Side-chain swaps in a nanobody against a Rhodospirillales dehydratase

The target was a dehydratase from Rhodospirillales, or possibly one domain of it, with this sequence: MPNQTDIQFPADHPTAAGHFPGNPIIPGAVLLDTALTAIAAAEGSAPGPSLGPCHLRSAKFLHPVRPGDRMQVEWQATPAGGIAFTGSVAGRPVMTGALMAGPFMAGSVTP

The starting nanobody, numbered straight along the chain rather than by an antibody scheme, was this: QVQLVESGGGLVQPGRSLRLSCAASGYSLRILFIAWYRQAPGKQRELVASILTAENIEYADSVKGRFTISRDNGKNTVYLQMNSLKPEDTAVYYCNVEEIDYWGQGTQVTVSS

Predicted complex (target, then binder):
Amino acid sequence: MPNQTDIQFPADHPTAAGHFPGNPIIPGAVLLDTALTAIAAAEGSAPGPSLGPCHLRSAKFLHPVRPGDRMQVEWQATPAGGIAFTGSVAGRPVMTGALMAGPFMAGSVTP
Amino acid sequence: QVQLVESGGGLVQPGRSLRLSCAASGYSLRILFIAWYRQAPGKQRELVASILTAENIEYADSVKGRFTISRDNGKNTVYLQMNSLKPEDTAVYYCNVEEIDYWGQGTQVTVSS
Repeated sequence: MPNQTDIQFPADHPTAAGHFPGNPIIPGAVLLDTALTAIAAAEGSAPGPSLGPCHLRSAKFLHPVRPGDRMQVEWQATPAGGIAFTGSVAGRPVMTGALMAGPFMAGSVTP
Repeated sequence: QVQLVESGGGLVQPGRSLRLSCAASGYSLRILFIAWYRQAPGKQRELVASILTAENIEYADSVKGRFTISRDNGKNTVYLQMNSLKPEDTAVYYCNVEEIDYWGQGTQVTVSS
């Protein structure tokens, strides 16, 4: 039974850092943060440790997402208690990954 | 309990075909990258093919045109169709779920006269 939600990125999304003049895309870190925020809202709770950080196990960005795109996010619980997720635009996967639940730590930033 | 079970391996003559299956129980494969790896004796494990959707498929150069990966989400199973088998394809073949780093126990494929 898949969990899923839609995210509408506004056409005027403030994604244009100086790195994307004339070809605006939504940065992967923004895609990830937006998707995980939406998942947390859809679950009706904020899973994770007492201070909220999660351990990112994996993330892949498969195709650019642009202002104005609508991303559908699907997710499911993993056997280790985390979440695996995929984002798609118009049926094309644009992002996939997994989080480990809890304060495992390595809290390492993944670019 | 999550289990990945590979099946379909065996001994076949060069030029023949086999179809491997990787069936999952206790966990849905629907939104996950599933990969086939193989390991021949004395060699490192290598990627053979991976699939997320029909548009997100990769193959190792050594198998392109001969092997086809596919998935049937209704059966929670991923397949590897291996055509035109060569002795160099002899290996233990493993199924892997990349996002959670889960592995099956492997199935032996031997291509020999």

All structures and all effects on binding were evaluated by computer, so they are predictions and not measurements.

The first mutant combined Tyr27Asp in the nanobody's CDR1 with Tyr102Ala in CDR3, and its predicted binding fell below that of the starting design. Tyr27 had lain along target residues Gln76 through Pro79 and hydrogen-bonded to the backbone of Ala77, whereas Tyr102 had only grazed the target's Pro79. The mutant could not be placed reliably. Tyr27 had more to lose, but two simultaneous swaps could not be told apart, and the starting design remained the incumbent.

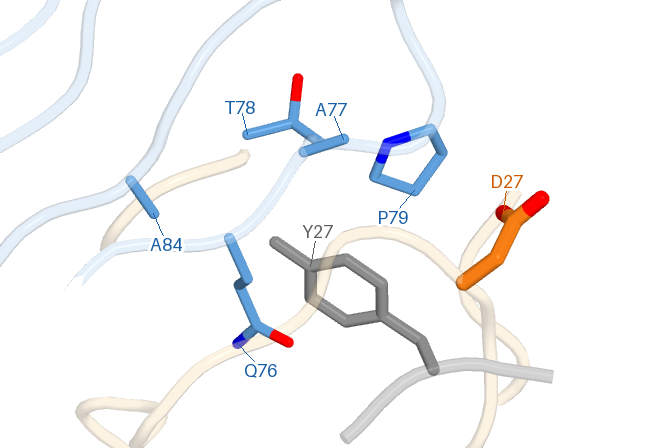
Tyr27Asp is laid onto the earlier pose beside target Gln76 through Pro79, with the old side chain gray, the new one orange and target residues blue. In every panel, a dashed line is a polar contact in that particular model; the description keeps to bonds found in a majority of the models.

With Glu99Asp, in CDR3, predicted engagement of the target intensified. The glutamate had made a backbone hydrogen bond to the target's Arg57 and another hydrogen bond to its Thr96. Aspartate kept the first, exchanged the second for one to target Ser58, and settled against target Gly97. The charge was the same and the side chain one carbon shorter, so the gain probably came from a better fit against these strands. This mutant became the incumbent.

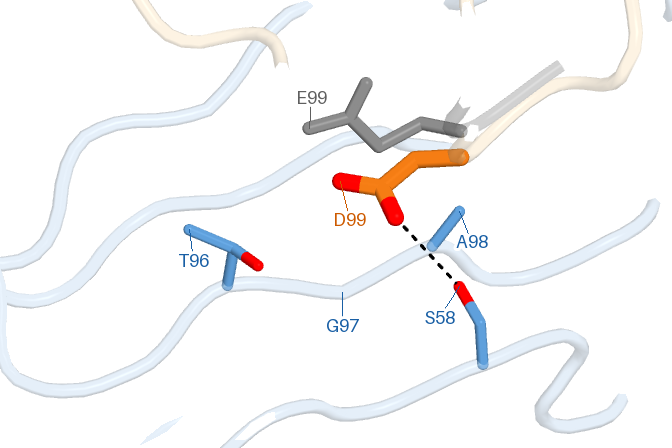
Glu99Asp is shown with target Ser58, Thr96, Gly97 and Ala98.

Next came Phe33Thr in CDR1 together with Asp99Tyr, and the modeled complex suggested tighter binding. Phe33 had rested on the target's Lys60, Leu62 and Thr96, while threonine made no lasting contact. Tyr99 gave up the bond to target Ser58, kept the backbone bond to Arg57, and spread across Thr96, Gly97 and Ala98. The nanobody's Tyr27 also gained a hydrogen bond to target Gln76.

Glycine and alanine leave a strand's surface open, which plausibly suited a flat ring. Neither swap was tested alone, however, so the credit belonged to the pair, and both were carried forward.

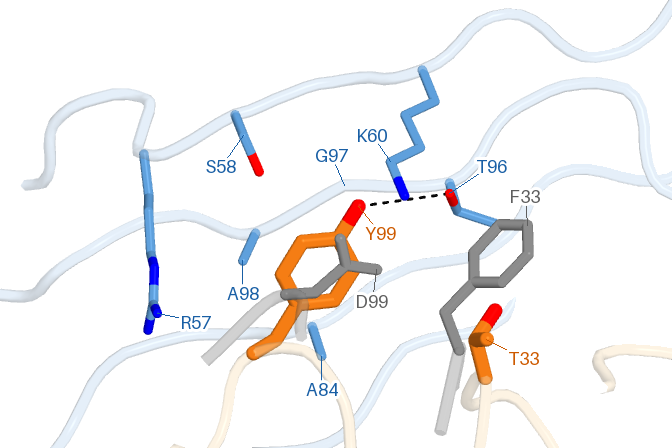
Asp99Tyr and Phe33Thr are shown with target Arg57, Lys60 and Thr96 through Ala98.

For Thr53Ser, in CDR2, the predicted direction of binding was upward. Both residues leaned on the target's Pro93, and they differ by just a methyl group. Elsewhere, the nanobody's Leu52 picked up target Thr96 as its Tyr99 let go of it. The smaller side chain may have allowed the loop to sit more comfortably, although the contacts gave no clear reason. Ser53 joined the incumbent.

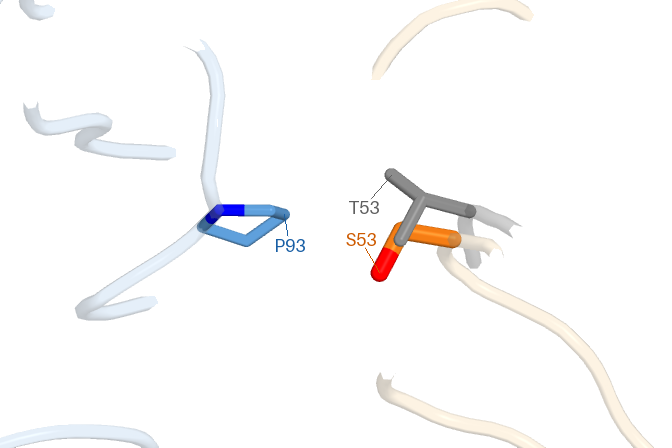
Thr53Ser is shown with target Pro93.

One position along, Leu52Lys was predicted to be strongly affinity-reducing. Leucine had covered the target's Pro93 and Thr96, and with lysine no dependable pose emerged. A positive charge was probably a poor replacement on that largely nonpolar patch, particularly with the target's own Lys60 nearby. The incumbent kept its leucine.

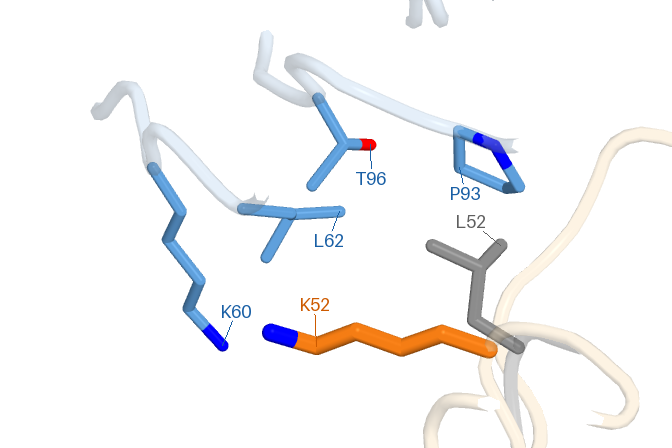
Leu52Lys is laid onto the earlier pose near target Lys60, Leu62, Pro93 and Thr96.

The prediction for Ile31Leu in CDR1 with Asp101Glu in CDR3 placed the pair far below the incumbent. Ile31 had nestled against the target's Glu74, Trp75, Gln76 and Phe85. Leucine kept the first two contacts and a backbone hydrogen bond to target Thr86, but lost Gln76 and Phe85. Glu101 preserved the aspartate's salt bridge to target Arg57. The nanobody also lost the hydrogen bond from Tyr27 to target Gln76 and the contact of Tyr102 with target Pro79.

Both swaps look conservative, yet moving a branch or adding a carbon changes how a side chain fits. The contacts pointed toward position 31 without isolating it, and neither swap was kept.

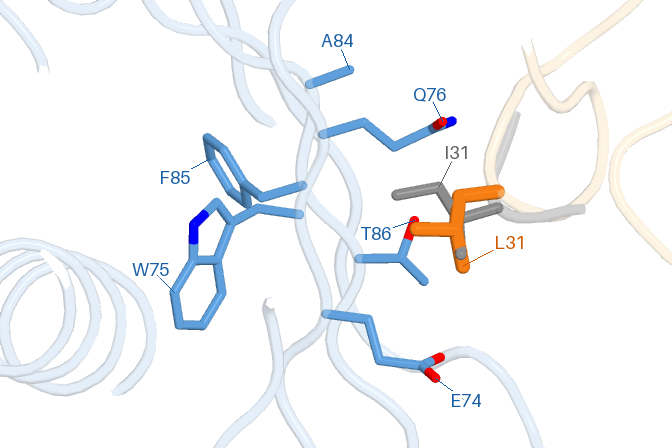
Ile31Leu is shown with target Glu74, Trp75, Gln76, Phe85 and Thr86.

With Leu52Arg, predicted engagement waned sharply. Where leucine had lain on the target's Pro93 and Thr96, arginine left the nanobody without a credible placement. Two long, positive side chains had now behaved alike, supporting the inference that this spot preferred something compact and hydrophobic. Leu52 stayed.

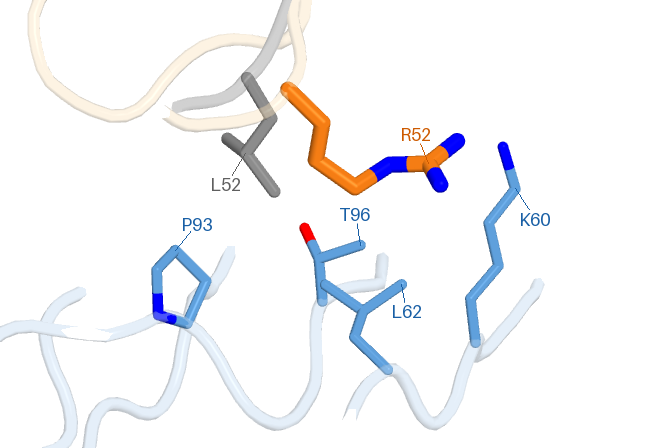
Leu52Arg is laid onto the earlier pose near target Lys60, Leu62, Pro93 and Thr96.

The model of Tyr102Trp suggested essentially no change in binding. Tyrosine had touched the target's Pro79, but the larger ring found no steady partner. The nanobody's Asp101 lost its salt bridge to target Arg57, while its Tyr99 regained target Thr96. These changes may have offset one another, and position 102 looked peripheral. The incumbent was retained.

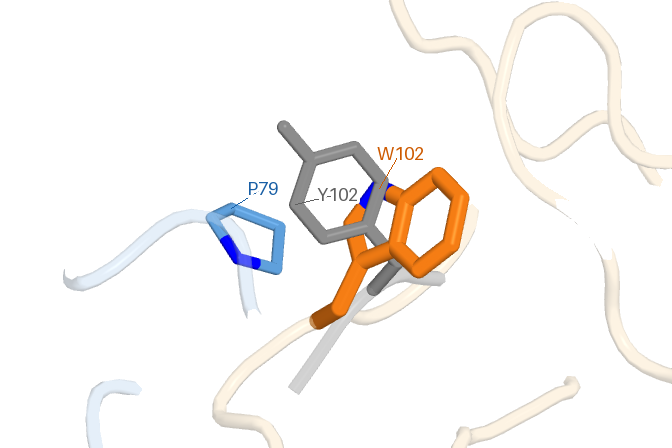
Tyr102Trp is shown with target Pro79.

For Ser28Lys, in CDR1, predicted binding went steeply downward. Serine had held the target's Gln76 through a backbone hydrogen bond, and lysine kept that bond. The only contact lost was a distant one, between the nanobody's Leu52 and target Thr96. That did little to explain so large a drop, and the swap was discarded.

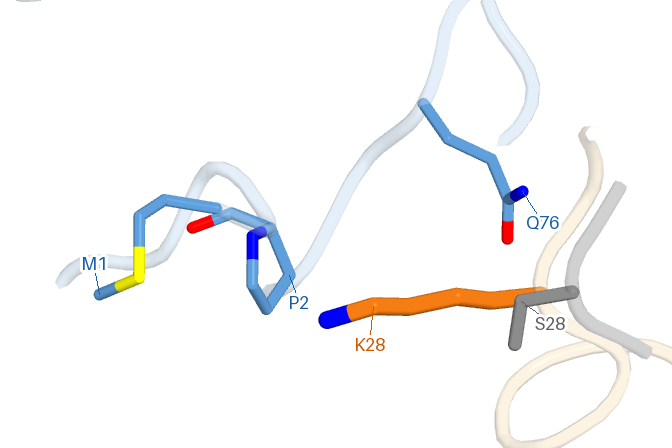
Ser28Lys is shown with target Met1, Pro2 and Gln76.

The CDR3 pair Glu98Trp and Ile100Tyr came out as heavily affinity-reducing in the prediction. Glu98 had formed a salt bridge with the target's Lys60, and Ile100 had sat against its Thr78 and Pro79. With both replaced, the nanobody had no trustworthy pose. Losing the charge pair or crowding the loop with rings could each have been responsible. Both original residues stayed.

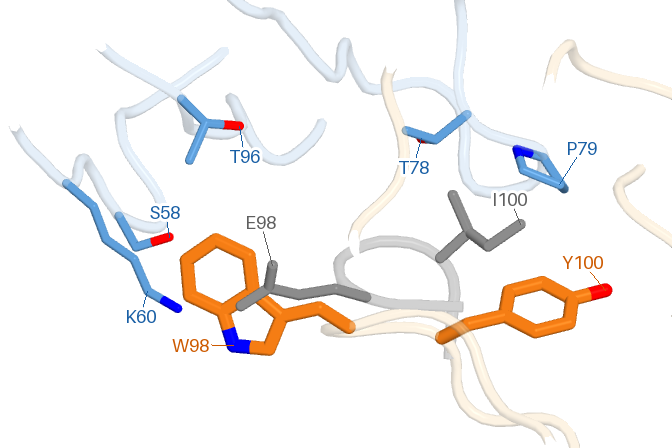
Glu98Trp and Ile100Tyr are laid onto the earlier pose near target Lys60, Thr78 and Pro79.

Ser28Arg ranked far beneath the incumbent in predicted binding. Serine's backbone bond to the target's Gln76 gave way to a complex too uncertain to read. Arginine shares both length and charge with lysine, so either property might have been the trouble. Serine was kept.

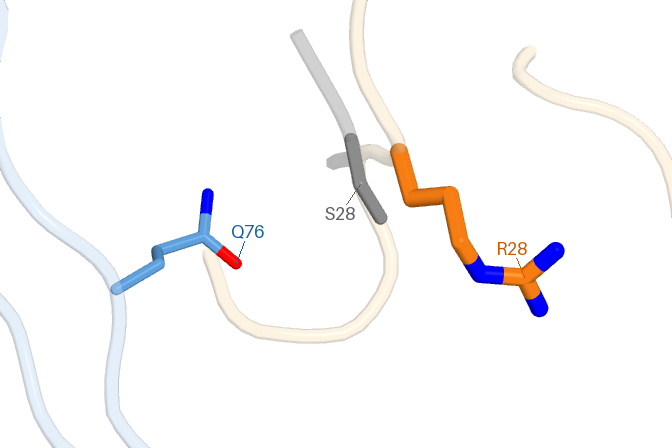
Ser28Arg is laid onto the earlier pose beside target Gln76.

Engagement by the Tyr27Arg mutant was predicted to fall away steeply. In the incumbent, Tyr27 lay against the target's Gln76, Ala77 and Pro79, with hydrogen bonds to Gln76 and the Ala77 backbone. Arginine can donate hydrogen bonds too, yet it yielded no convincing pose. This uncharged stretch of the target presumably offered little to repay burying a charge, and the swap was dropped.

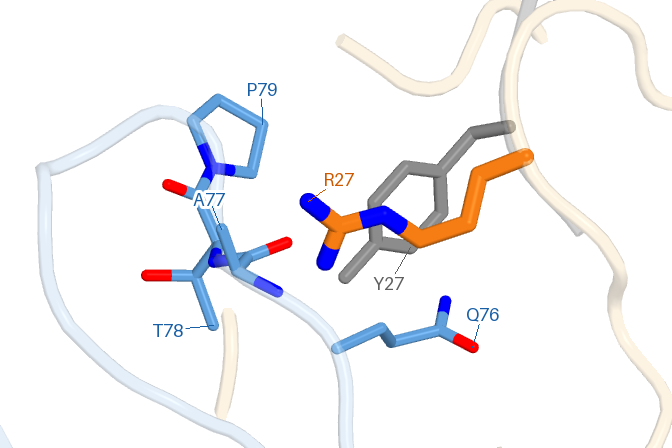
Tyr27Arg is laid onto the earlier pose along target Gln76 through Pro79.

Modeling of Ser28Leu suggested much looser binding. The nanobody could not be positioned with any assurance, leaving no counterpart to serine's bond with target Gln76. Because leucine is neutral, positive charge could not be the whole story at position 28, and size became the likelier explanation. The incumbent stood.

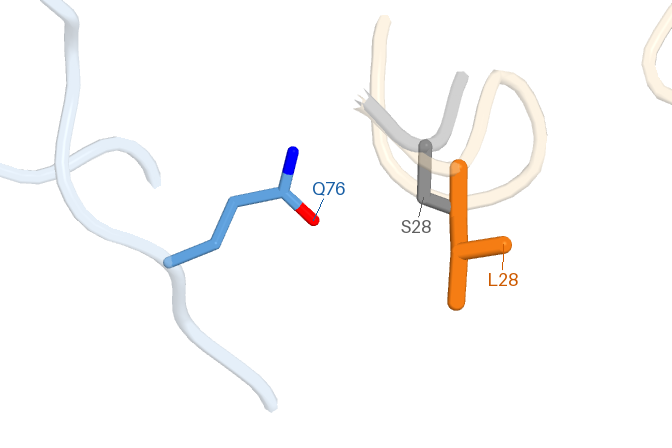
Ser28Leu is laid onto the earlier pose beside target Gln76.

Tyr27Asp then appeared on its own, and the predicted direction was sharply downward. Tyrosine's packing and hydrogen bonds along target Gln76, Ala77 and Pro79 were replaced by no dependable arrangement. This swap was therefore damaging without Tyr102Ala, although the background had changed since the first mutant. A negative charge seemed no more welcome than a positive one, and Tyr27 remained.

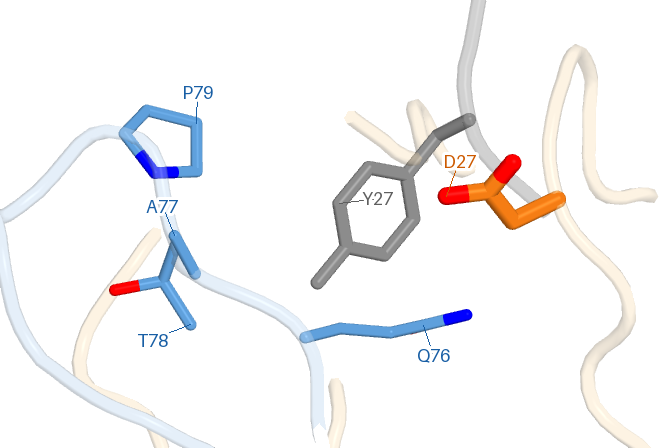
Tyr27Asp is laid onto the earlier pose along target Gln76 through Pro79.

Tyr27Lys was classed as strongly affinity-reducing in the computation. Once again, a charged residue replaced the ring beside target Gln76, Ala77 and Pro79, and the pose became unreliable. These mutants left open whether the harm lay in adding a charge or in removing the ring. The incumbent was unchanged.

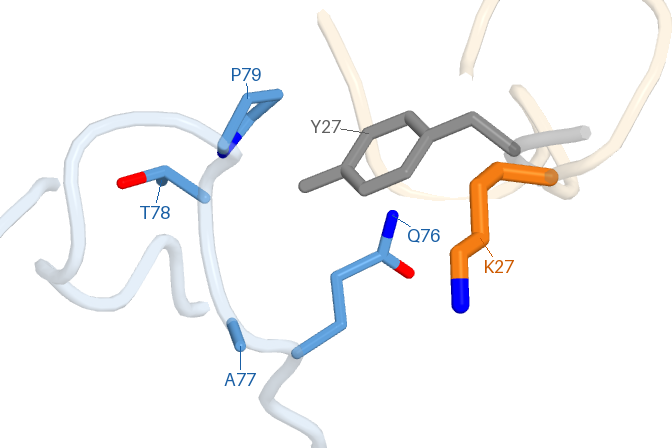
Tyr27Lys is laid onto the earlier pose along target Gln76 through Pro79.

The prediction put Tyr27Thr about level with the incumbent. Threonine kept a hydrogen bond to the target's Gln76 but gave up tyrosine's packing and its bond to the target's Ala77 backbone. Other nanobody residues filled in, with Val2 reaching target Pro79 and Leu32 reaching target Gln76.

The ring was thus dispensable, despite its many contacts. What tyrosine and threonine share is a neutral side chain with a hydroxyl, which suggested that the earlier losses had more to do with charge. As threonine brought no gain, tyrosine stayed.

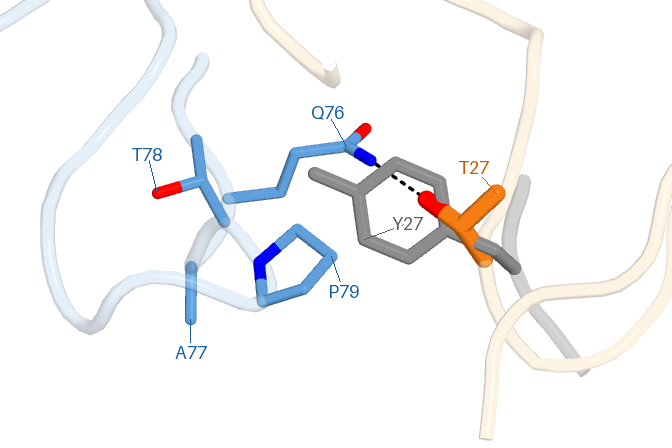
Tyr27Thr is shown with target Gln76 through Pro79.

With Ser28Phe, predicted engagement weakened greatly. No reliable pose remained in which to look for the backbone bond to target Gln76. Charged, aliphatic and aromatic replacements had all fared badly here, and all were larger than serine. The loop probably needed a small residue, or serine's hydroxyl, to hold its shape against the target. Ser28 was retained.

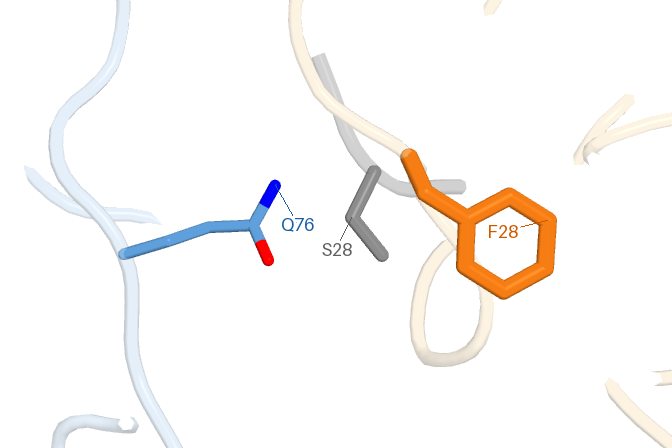
Ser28Phe is laid onto the earlier pose beside target Gln76.

The modeled complex for Ser53Leu indicated looser binding. Leucine still rested on the target's Pro93, and the nanobody even added contacts, from Leu52 to target Thr86 and from Asn56 to target Pro93. More contacts did not mean a better prediction. Serine had now outranked both threonine and leucine, consistent with a preference for little bulk here, and it kept its place.

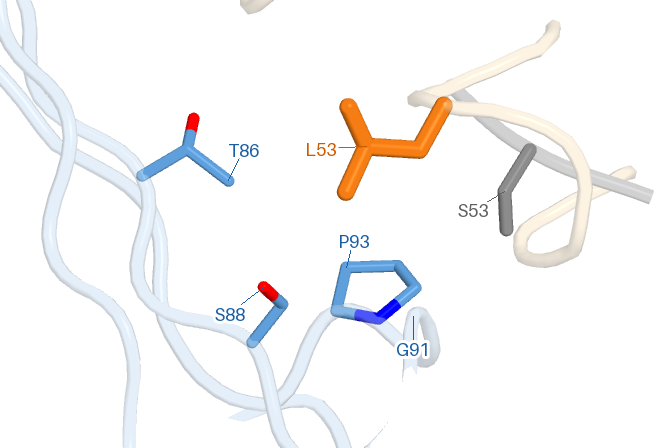
Ser53Leu is shown with target Thr86, Ser88, Gly91 and Pro93.

For Glu55Tyr, in CDR2, predicted binding moved upward. Glutamate had both leaned on the target's Arg92 and formed a salt bridge with it, and tyrosine kept only the packing. Target Thr96 passed from the nanobody's Leu52 back to its Tyr99. An aromatic face can lie favorably against arginine, while an exposed salt bridge competes with water and may be worth little, which could explain the trade. This mutant became the incumbent.

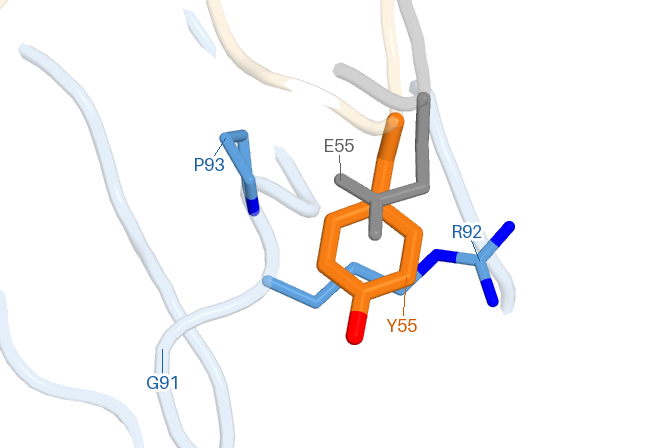
Glu55Tyr is shown with target Gly91, Arg92 and Pro93.

That design was the best overall, differing from the start by Phe33Thr, Thr53Ser, Glu55Tyr and Glu99Tyr. Its predicted binding was far better than that of the starting nanobody, though the modeled interface was only moderately certain.

Its sequence was this: QVQLVESGGGLVQPGRSLRLSCAASGYSLRILTIAWYRQAPGKQRELVASILSAYNIEYADSVKGRFTISRDNGKNTVYLQMNSLKPEDTAVYYCNVEYIDYWGQGTQVTVSS

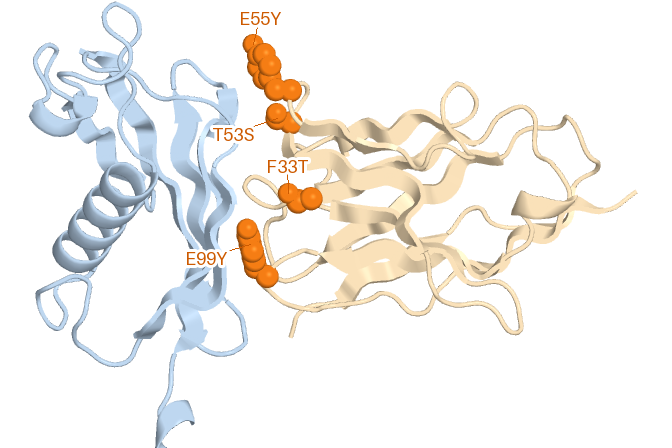
The whole final complex is shown with the target pale blue, the nanobody pale orange and the side chains that differ from the start as orange spheres.

What, then, did the predictions favor against this largely strand-built site? In CDR1, they favored a neutral, hydroxyl-bearing tyrosine or threonine at position 27 and a small serine at 28, both holding target Gln76. The best design also kept Ile31 against target Glu74 through Gln76 and Phe85. In CDR2, they favored hydrophobic Leu52 and small Ser53 on target Pro93, with aromatic Tyr55 against target Arg92.

In CDR3, they favored Tyr99 across target Ala84 and Thr96 through Ala98, with the caveat that it arrived alongside Thr33. The nanobody's Ile100 and Val2 covered target Pro79. Its Arg30, Glu98 and Asp101 paired with target Glu74, Lys60 and Arg57 respectively, although none of those salt bridges was tested by a single swap of its own.

The predictions argued against either charge at nanobody position 27, positive charge at 52, and bulk at 28 or 53. They also disfavored placing rings at 98 and 100 together, or combining Leu31 with Glu101, and they gave no reward for a larger ring at 102.